The target was the ribonuclease P protein component from Ignavibacteria.

Target sequence: MLLKTDNKHKRKLKSKKAIEEIFNSGKVVYSPDKKYRAHYLLHSNTDEFGVKFSVAVSKKAGNAVWRNRVKRLIRETNRLCNKELNDCCLQNKVELKIVFATNKINEKNSRKISLTDTQPPIEEILKRIKSGITSS

Starting minibinder sequence: MIKIIIIKLIIYYLEKIKETYENIQNDIDGSDSFIDLIRENDDDDDDRREQRRMERRLRRILRRKIRRFFRRVISYLIIIIILLIILIKI

Modelled complex:
Amino acid sequence: MLLKTDNKHKRKLKSKKAIEEIFNSGKVVYSPDKKYRAHYLLHSNTDEFGVKFSVAVSKKAGNAVWRNRVKRLIRETNRLCNKELNDCCLQNKVELKIVFATNKINEKNSRKISLTDTQPPIEEILKRIKSGITSS
Amino acid sequence: MIKIIIIKLIIYYLEKIKETYENIQNDIDGSDSFIDLIRENDDDDDDRREQRRMERRLRRILRRKIRRFFRRVISYLIIIIILLIILIKI
């Protein structure tokens, strides 16, 4: 019999209502090279602080293998780099919800993509979101 | 002096139209990505009726944003036309 956590540790953004809210009212930030973007919302009146995220890659961008590779790379970059942003959210007592997306890349123009291609633009997106939190 | 101010206002509203156009393009491109995300996050729920309802809501939000876009652009164009008439008259 497996023990499950009593509280779900959610770094993944699963709520469909939250995803809808981000599309309706979220802020958009682009990487400097315009290859990626992020849609995000901040809430300060919550009892749960920190970062939750999801990755969206349109079916028009490529086949399933390519899309899953891009999603995996974005998730890995976020895992490596989001500690500062998560700590910033805890210190400022905010909940940050992010949807990362591809913007100008697709299978045709980026058929071989690696972590070295993904990490710098996603790090810059995270830095820009962090700046928005601290300048409020 | 007055002509320079009017020209700067016309440029300002043209920049506003450009920004508004870029924002709606982002919303159109994003709607496909977000709909695909909703479809992929159906792992905890087998209710396809709820998924279709959420997809319809996203499309309704997009249509609302498109209507706002046209209303806003038309307003800016009217302002620009008025400024051009003033510029010609002085």
């Amino acid at each position: 019999m497996l023990l499950k956590t009593d509280n779900k540790h959610k770094r993944k953004l699963k709520s469909k209502k939250a995803i809808e809210e981000i599309f309706n009212s979220g802020k958009v930030v682009y990487s400097p090279d315009k290859k990626y973007r992020a849609h995000y919302l901040l809430h300060s009146n919550t009892d749960e602080f920190g970062v939750k995220f999801s990755v969206a890659v349109s079916k028009k961008a490529g086949n399933a293998v390519w899309r899953n590779r891009v999603k995996r790379l974005i998730r890995e970059t976020n895992r490596l780099c989001n500690k500062e942003l998560n700590d910033c959210c805890l210190q400022n007592k905010v909940e940050l919800k992010i949807v990362f997306a591809t913007n100008k890349i697709n299978e045709k123009n980026s058929r071989k993509i690696s972590l070295t291609d993904t990490q710098p633009p996603i790090e810059e997106i995270l830095k820009r979101i962090k700046s928005g939190i601290t300048s409020s | 002096m007055i002509k320079i101010i009017i020209i700067k206002l016309i440029i300002y509203y043209l920049e506003k139209i450009k920004e508004t156009y870029e924002n709606i393009q982002n919303d159109i491109d994003g709607s496909d990505s977000f709909i695909d995300l909703i479809r992929e996050n159906d792992d905890d729920d087998d209710d396809r009726r709820e998924q279709r309802r959420m997809e319809r809501r996203l499309r309704r939000i997009l249509r609302r944003k498109i209507r706002r876009f046209f209303r806003r652009v038309i307003s800016y164009l009217i302002i620009i036309i008025i400024l051009l008439i003033i510029l010609i008259k002085i």

All structures were modelled, so every effect on binding described here is a prediction and not a measurement.

## Candidate 1: S33M and K65S

S33M and K65S left predicted affinity essentially unchanged, and the starting design was kept. Binder Ser33, in the first helix, had rested against target Ala56, and methionine extended that contact to Val57, Ser58 and Ala101. In the second helix, serine gave up the hydrogen bond from binder Lys65 to the target's Asn24 backbone. Gain and loss may have cancelled, or neither mattered much.

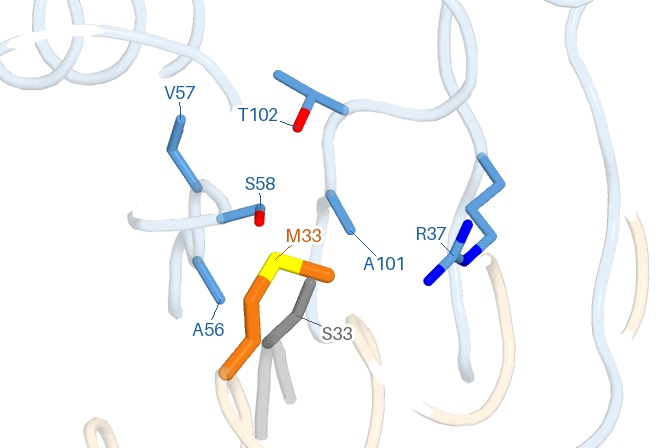
S33M beside target Ala56, Val57, Ser58 and Ala101, with the old side chain gray, the new one orange and target residues blue. Dashes in these pictures mark polar contacts in a single prediction; the text goes by what most predictions agree on, which may be fewer bonds.

## Candidate 2: L37N and E40K

With L37N and E40K, predicted affinity fell, and both were dropped. Binder Leu37 had lain against target Ile19, Ser54, Ala56 and Val99, while binder Glu40 formed a salt bridge with target Lys71. The new complex could not be modelled reliably. Placing a lysine opposite another lysine was a plausible cause, although the shorter, polar Asn37 could also have contributed.

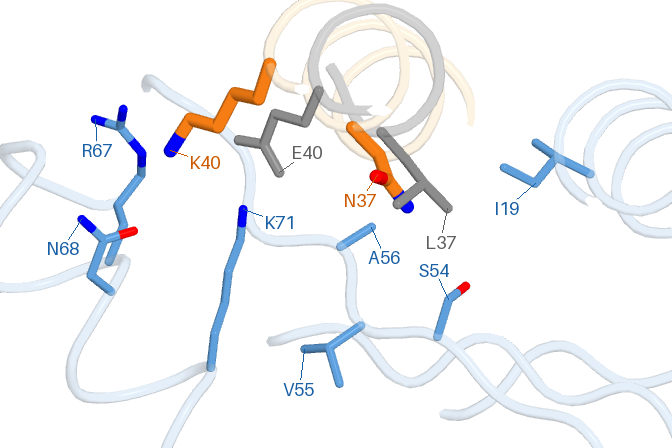
L37N and E40K near target Ile19, Ala56, Arg67 and Lys71.

## Candidate 3: F34L and K65E

The candidate carrying F34L and K65E ranked far lower and was discarded. Binder Phe34 had occupied a largely hydrophobic patch formed by target Ile19, Ile22, Phe23, His39 and Val99. No dependable binding arrangement emerged, so the explanation remained tentative: leucine may have fitted the patch poorly, and glutamate could not donate the hydrogen bond of binder Lys65.

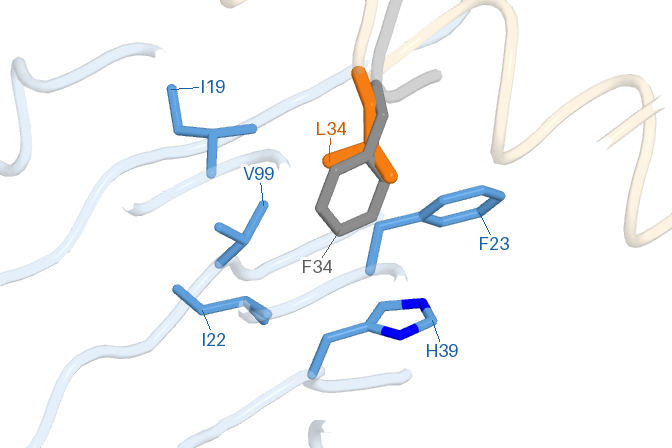
F34L with target Ile19, Ile22, Phe23, His39 and Val99.

## Candidate 4: D29E, G30A and L37E

Predicted affinity rose with D29E, G30A and L37E, making this the best design so far. Binder Glu37 kept leucine's contacts with target Ile19 and Ala56 and added a salt bridge to Lys71. Glutamate may have suited this border between nonpolar and basic surfaces because it combines a hydrocarbon stem with a charged tip. Binder Glu29 and Ala30 only grazed the target, though alanine may have steadied the helix, and no mutation could be credited alone.

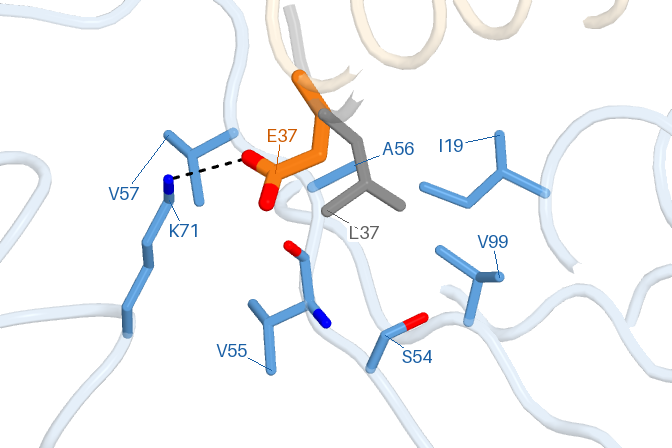
L37E among target Ile19, Ala56, Lys71 and Val99.

## Candidate 5: D27Q and F34Y

D27Q and F34Y gave a much lower predicted affinity, and neither was retained. Binder Asp27 had only brushed target Phe23, whereas binder Phe34 sat within the hydrophobic patch. The model could not place the new binder with confidence. Burying tyrosine's hydroxyl group may have been costly, as may removing a negative charge near a basic target.

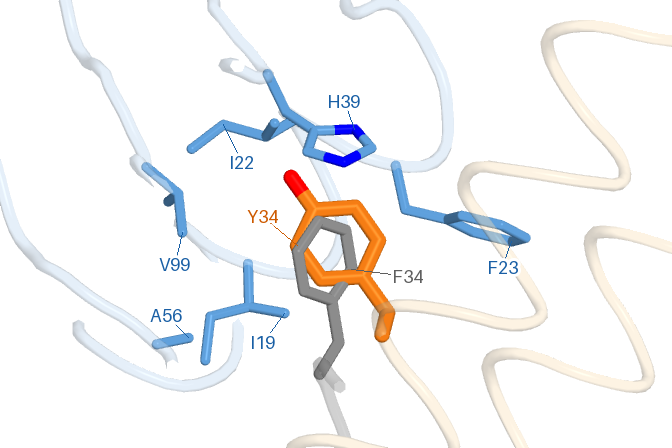
F34Y with target Ile19, Phe23, His39, Ala56 and Val99.

## Candidate 6: N26G and I78K

N26G and I78K brought a large rise in predicted affinity, and this candidate became the best design so far. Binder Asn26 had hydrogen-bonded to target Tyr30, whereas Gly26 bonded to target Arg37 through its backbone. Nearby, binder Asp27 gained a salt bridge to that arginine, and binder Glu29 reached target Asn103 and the Lys104 backbone. Removing the side chain may have let this stretch settle closer. Binder position 78 had no lasting target contact in either form, but an indirect contribution could not be excluded.

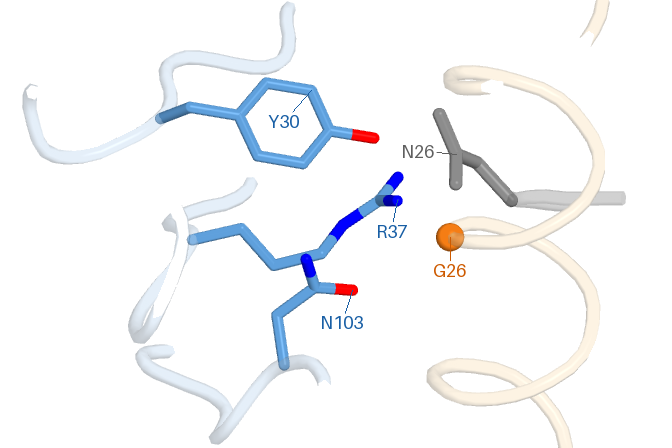
N26G near target Tyr30, Arg37 and Asn103.

## Candidate 7: G26L and E40W

Predicted affinity fell sharply with G26L and E40W, so both were set aside. Binder Leu26 leaned on target Val28 and Arg37, but the backbone hydrogen bond disappeared, along with the neighbouring polar contacts of binder Asp27 and Glu29. Binder Trp40 touched target Lys16 in place of glutamate's salt bridges to Arg67 and Lys71. The added bulk apparently could not make up for the lost polar pairings.

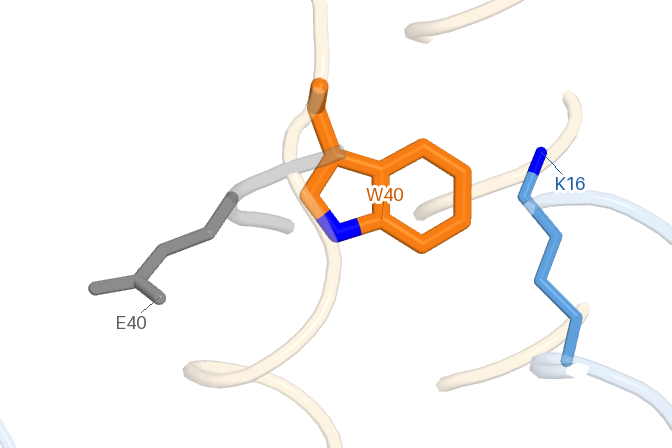
E40W beside target Lys16, with the old binder overlaid on the new pose.

## Candidate 8: N23K and E29D

The combination of N23K and E29D ranked lower and was not kept. Binder Asn23 had skimmed target Tyr30 and Arg37, and lysine made no stable contact. Binder Asp29, a carbon shorter than glutamate, no longer reached target Asn103 or Lys104. Binder Gly26 and Asp27 also lost their bonds to target Arg37. Either the reduced reach or a new positive charge near the arginine could have loosened this region.

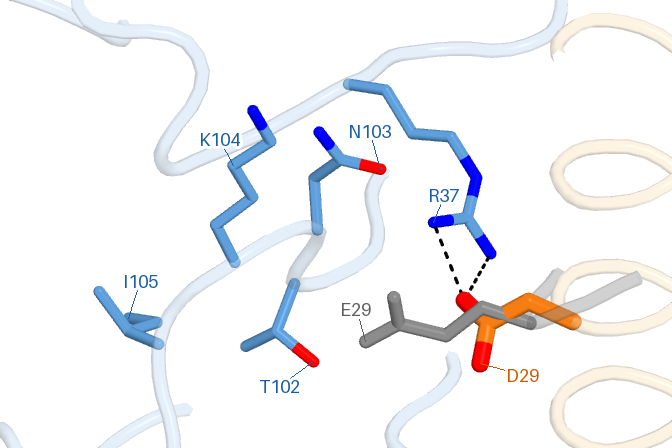
E29D with target Arg37, Asn103 and Lys104.

## Candidate 9: F34M and M54S

Predicted affinity was higher with F34M and M54S, which were carried forward in the best design so far. Binder Met34 preserved phenylalanine's contacts with target Ile19, Phe23, His39 and Val99, though not Ala56, suggesting that a flexible nonpolar chain could also fill the patch. In the second helix, binder Met54 had lain against target Lys16, and serine instead hydrogen-bonded to target Glu20. The two contributions were not separated.

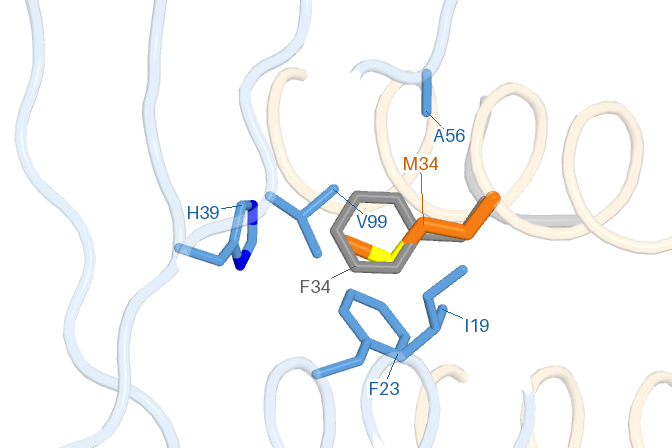
F34M among target Ile19, Phe23, His39, Ala56 and Val99.

## Candidate 10: D43F and I61V

D43F and I61V made no appreciable difference to predicted affinity and were not adopted. In the binder's loop, Phe43 traded aspartate's salt bridge with target Lys12 for contact with Lys14, Ser15, Lys16 and Ile19. Binder Val61 met target Phe23 and Asn24, as isoleucine had. Covering more surface from the loop thus brought no evident benefit.

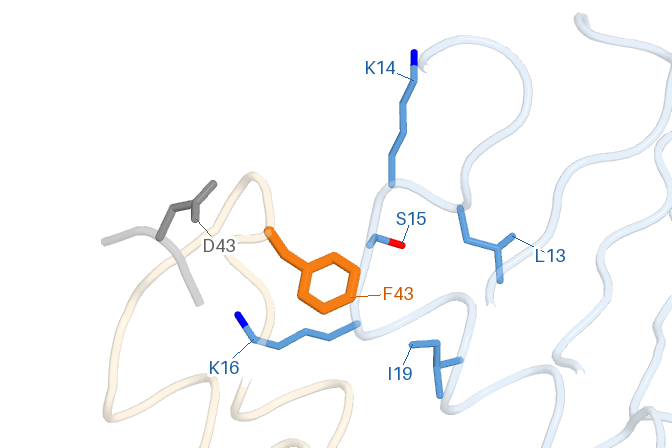
D43F near target Lys14, Ser15, Lys16 and Ile19, with the old binder overlaid on the new pose.

## Candidate 11: D32E and I38V

With D32E and I38V, predicted affinity held level, and the best design so far stood. Binder Glu32 maintained the salt bridge to target Lys60 and also lay along its side chain. The smaller binder Val38 still touched target Lys16 but lost Ile19. Both conservative changes appeared tolerable.

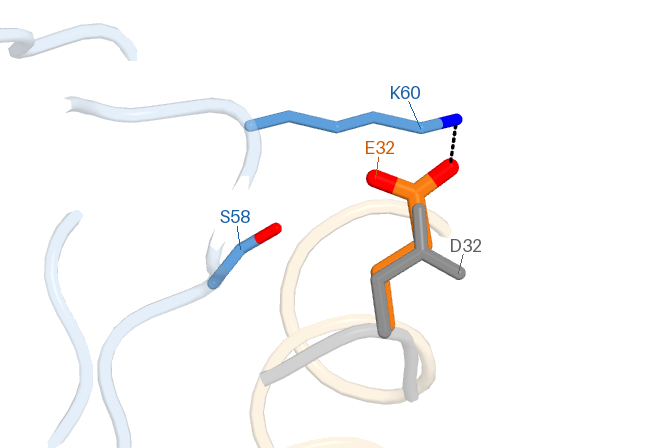
D32E beside target Ser58 and Lys60.

## Candidate 12: M34K and E40D

M34K and E40D caused a steep fall in predicted affinity and were rejected. The resulting complex was too uncertain for its contacts to be read. Lysine would have brought a charge into the hydrophobic patch occupied by binder Met34, and aspartate may have been too short to reproduce the bridges from binder Glu40 to target Arg67 and Lys71.

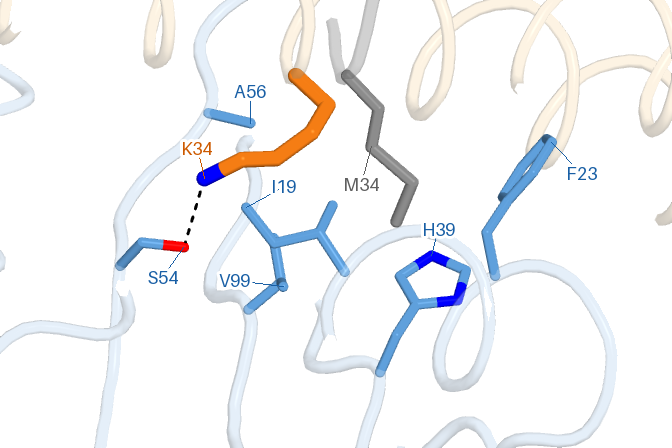
M34K with target Ile19, Phe23, His39 and Val99.

## Candidate 13: D43N and R64K

The candidate with D43N and R64K ranked about level with the best design so far and did not replace it. Binder Asn43 lost the salt bridge to target Lys12. Binder Arg64 had hydrogen-bonded to both the side chain and the backbone of target Asn24, and lysine kept only the side-chain bond. Neither lost interaction seemed essential.

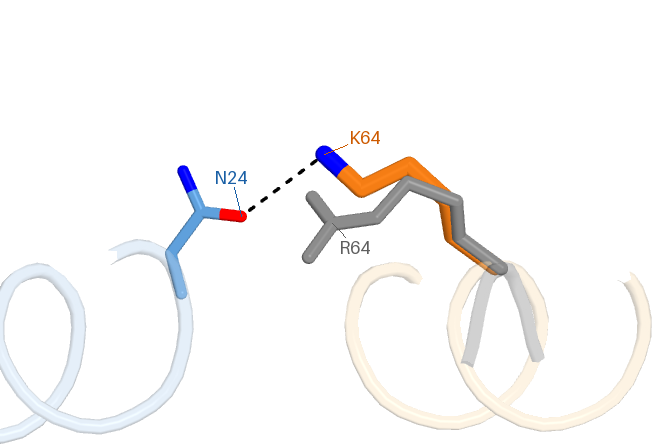
R64K beside target Asn24.

## Candidate 14: D32E and D43E

Predicted affinity was similar after D32E and D43E, so neither was kept. Binder Glu32 again paired with target Lys60, suggesting that either acidic side chain would serve there. Binder Glu43 retained its charge but made no persistent target contact, a further sign that the loop's bridge to target Lys12 was dispensable.

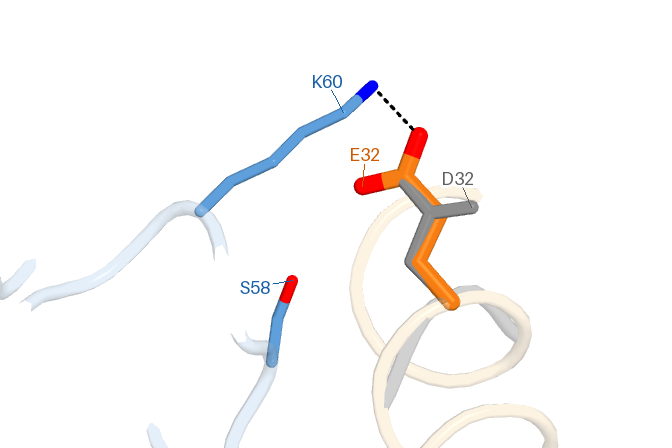
D32E near target Ser58 and Lys60.

## Candidate 15: D27I, D42N and I61L

D27I, D42N and I61L ranked much lower and were abandoned. Binder Ile27 still touched target Phe23 but could not pair with Arg37, and the hydrogen bonds from binder Gly26 and Glu29 were also lost. Binder position 42 remained marginal, and Leu61 kept isoleucine's contacts with target Phe23 and Asn24. The contacts therefore pointed to the loss of binder Asp27, without isolating it.

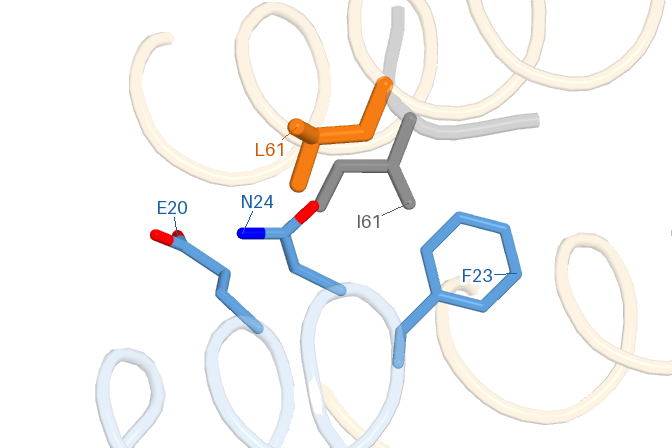
I61L with target Glu20, Phe23 and Asn24.

## Candidate 16: D27A and K65F

Predicted affinity was far lower with D27A and K65F, and neither went forward. Binder Ala27 lost the bridge to target Arg37, and binder Glu29 again let go of target Lys104. Binder Phe65 lay against target Phe23 and Asn24 but lacked lysine's hydrogen bond to the Phe23 backbone. Since serine had earlier been tolerated at position 65, the missing aspartate was the likelier cause.

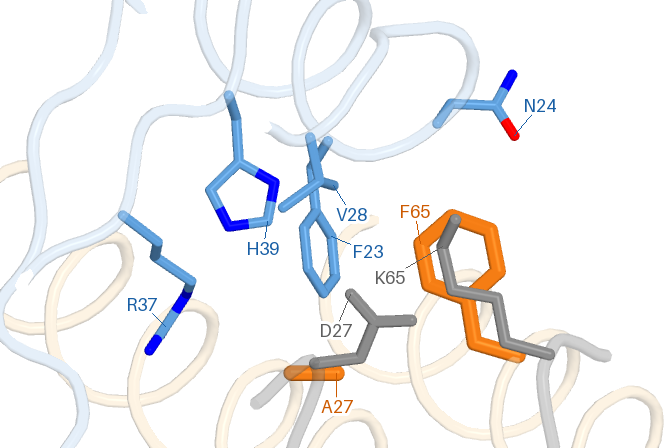
K65F and D27A near target Phe23, Asn24 and Arg37.

## Candidate 17: S33G, R57L and R64M

S33G, R57L and R64M left the ranking much as it was and were not taken up. Binder Gly33 lost serine's hydrogen bond to the target's Ser58 backbone. Binder Leu57 touched target Glu20 without arginine's salt bridge, and binder Met64 no longer bonded to target Asn24. New hydrogen bonds from binder Glu29 to target Thr102 and binder Asp32 to target Ser58 may have compensated.

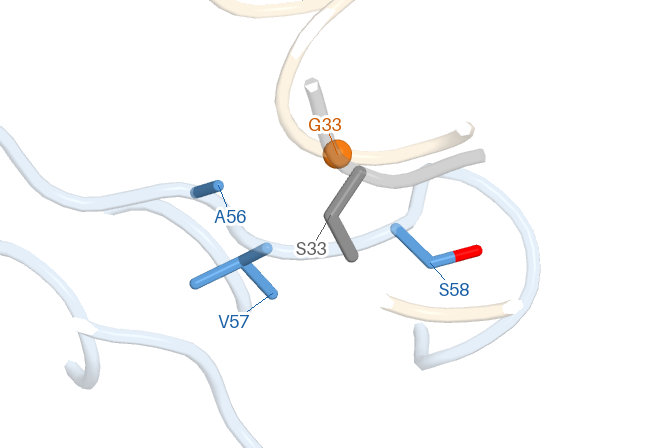
S33G beside target Ala56, Val57 and Ser58.

## Candidate 18: E22D, D36Y and K65D

With E22D, D36Y and K65D, predicted affinity fell heavily, and the candidate was discarded. Binder position 22 stayed peripheral, while binder Asp65 lost hold of target Phe23. Binder Tyr36 exchanged aspartate's hydrogen bond to the target's Lys59 backbone for one to Arg67. The salt bridges from binder Asp32 to target Lys60 and binder Glu40 to target Arg67 both vanished, suggesting that the bulky ring disturbed this charged region.

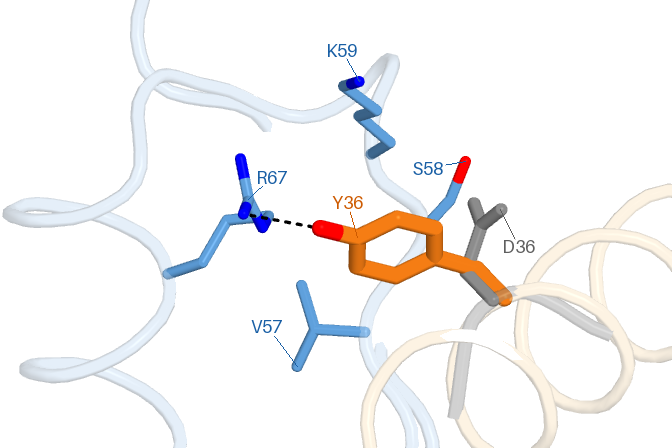
D36Y near target Ser58, Lys59 and Arg67.

## Candidate 19: M34F and D43N

M34F and D43N produced no clear change in predicted affinity and were not retained. Binder Phe34 met the same target residues as methionine, and binder Asn43 again gave up the bridge to target Lys12. Phenylalanine and methionine thus seemed interchangeable, hinting that M54S had contributed to the rise in candidate 9.

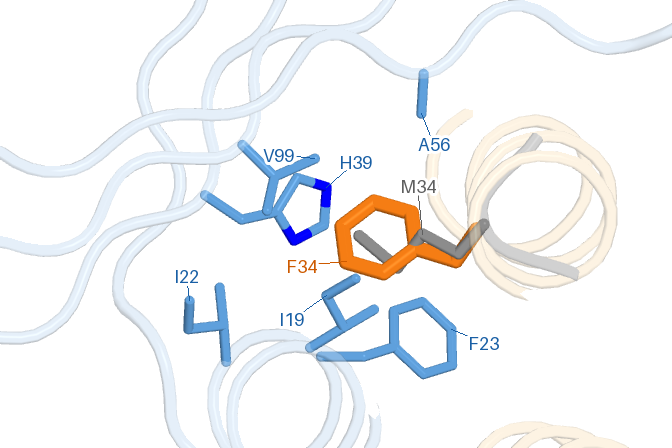
M34F among target Ile19, Phe23, His39 and Val99.

## The final design and the target's preferences

Candidate 9 was the best design overall. It carried N26G, D29E, G30A, F34M, L37E, M54S and I78K, and had a confidently modelled interface and a far higher predicted affinity than the starting design.

Final sequence: MIKIIIIKLIIYYLEKIKETYENIQGDIEASDSMIDEIRENDDDDDDRREQRRSERRLRRILRRKIRRFFRRVISYLKIIIILLIILIKI

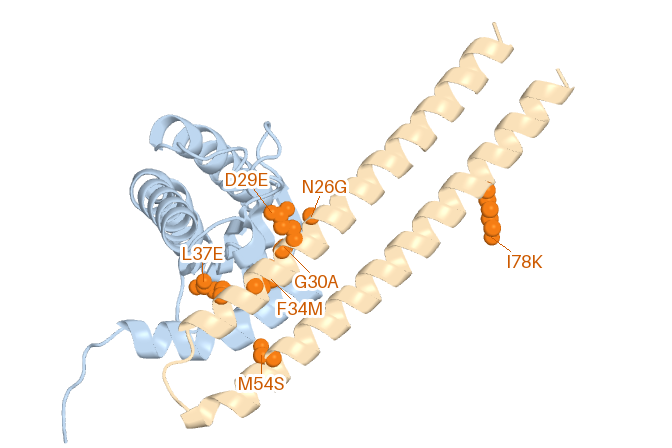
The final complex, with the target pale blue, the binder pale orange and side chains that differ from the start shown as orange spheres.

Although mutations were always tested in groups, the predictions consistently favored a hydrophobic anchor flanked by acidic residues on the binder's first helix. The anchor was methionine or phenylalanine at position 34, set against target Ile19, Phe23, His39 and Val99. On one side, binder Gly26 and Asp27 engaged target Arg37, while Glu29 reached the target's Lys104 backbone. On the other, binder Asp32 and Asp36 met target Lys60 and Lys59, binder Glu37 paired with target Lys71, and binder Glu40 with both Arg67 and Lys71.

On the second helix, the favored design offered Ser54 to target Glu20, and Leu58, Ile61 and Leu62 to target Phe23. Binder positions 33, 43, 57 and 64 appeared permissive.

The predictions disfavored candidates that replaced binder Asp27 or Glu40, shortened Glu29, added bulk at 26 or 36, or placed an acid or phenylalanine at 65. They also disfavored those with leucine, tyrosine or lysine at 34, suggesting that the anchor needed a suitable shape as well as a nonpolar character.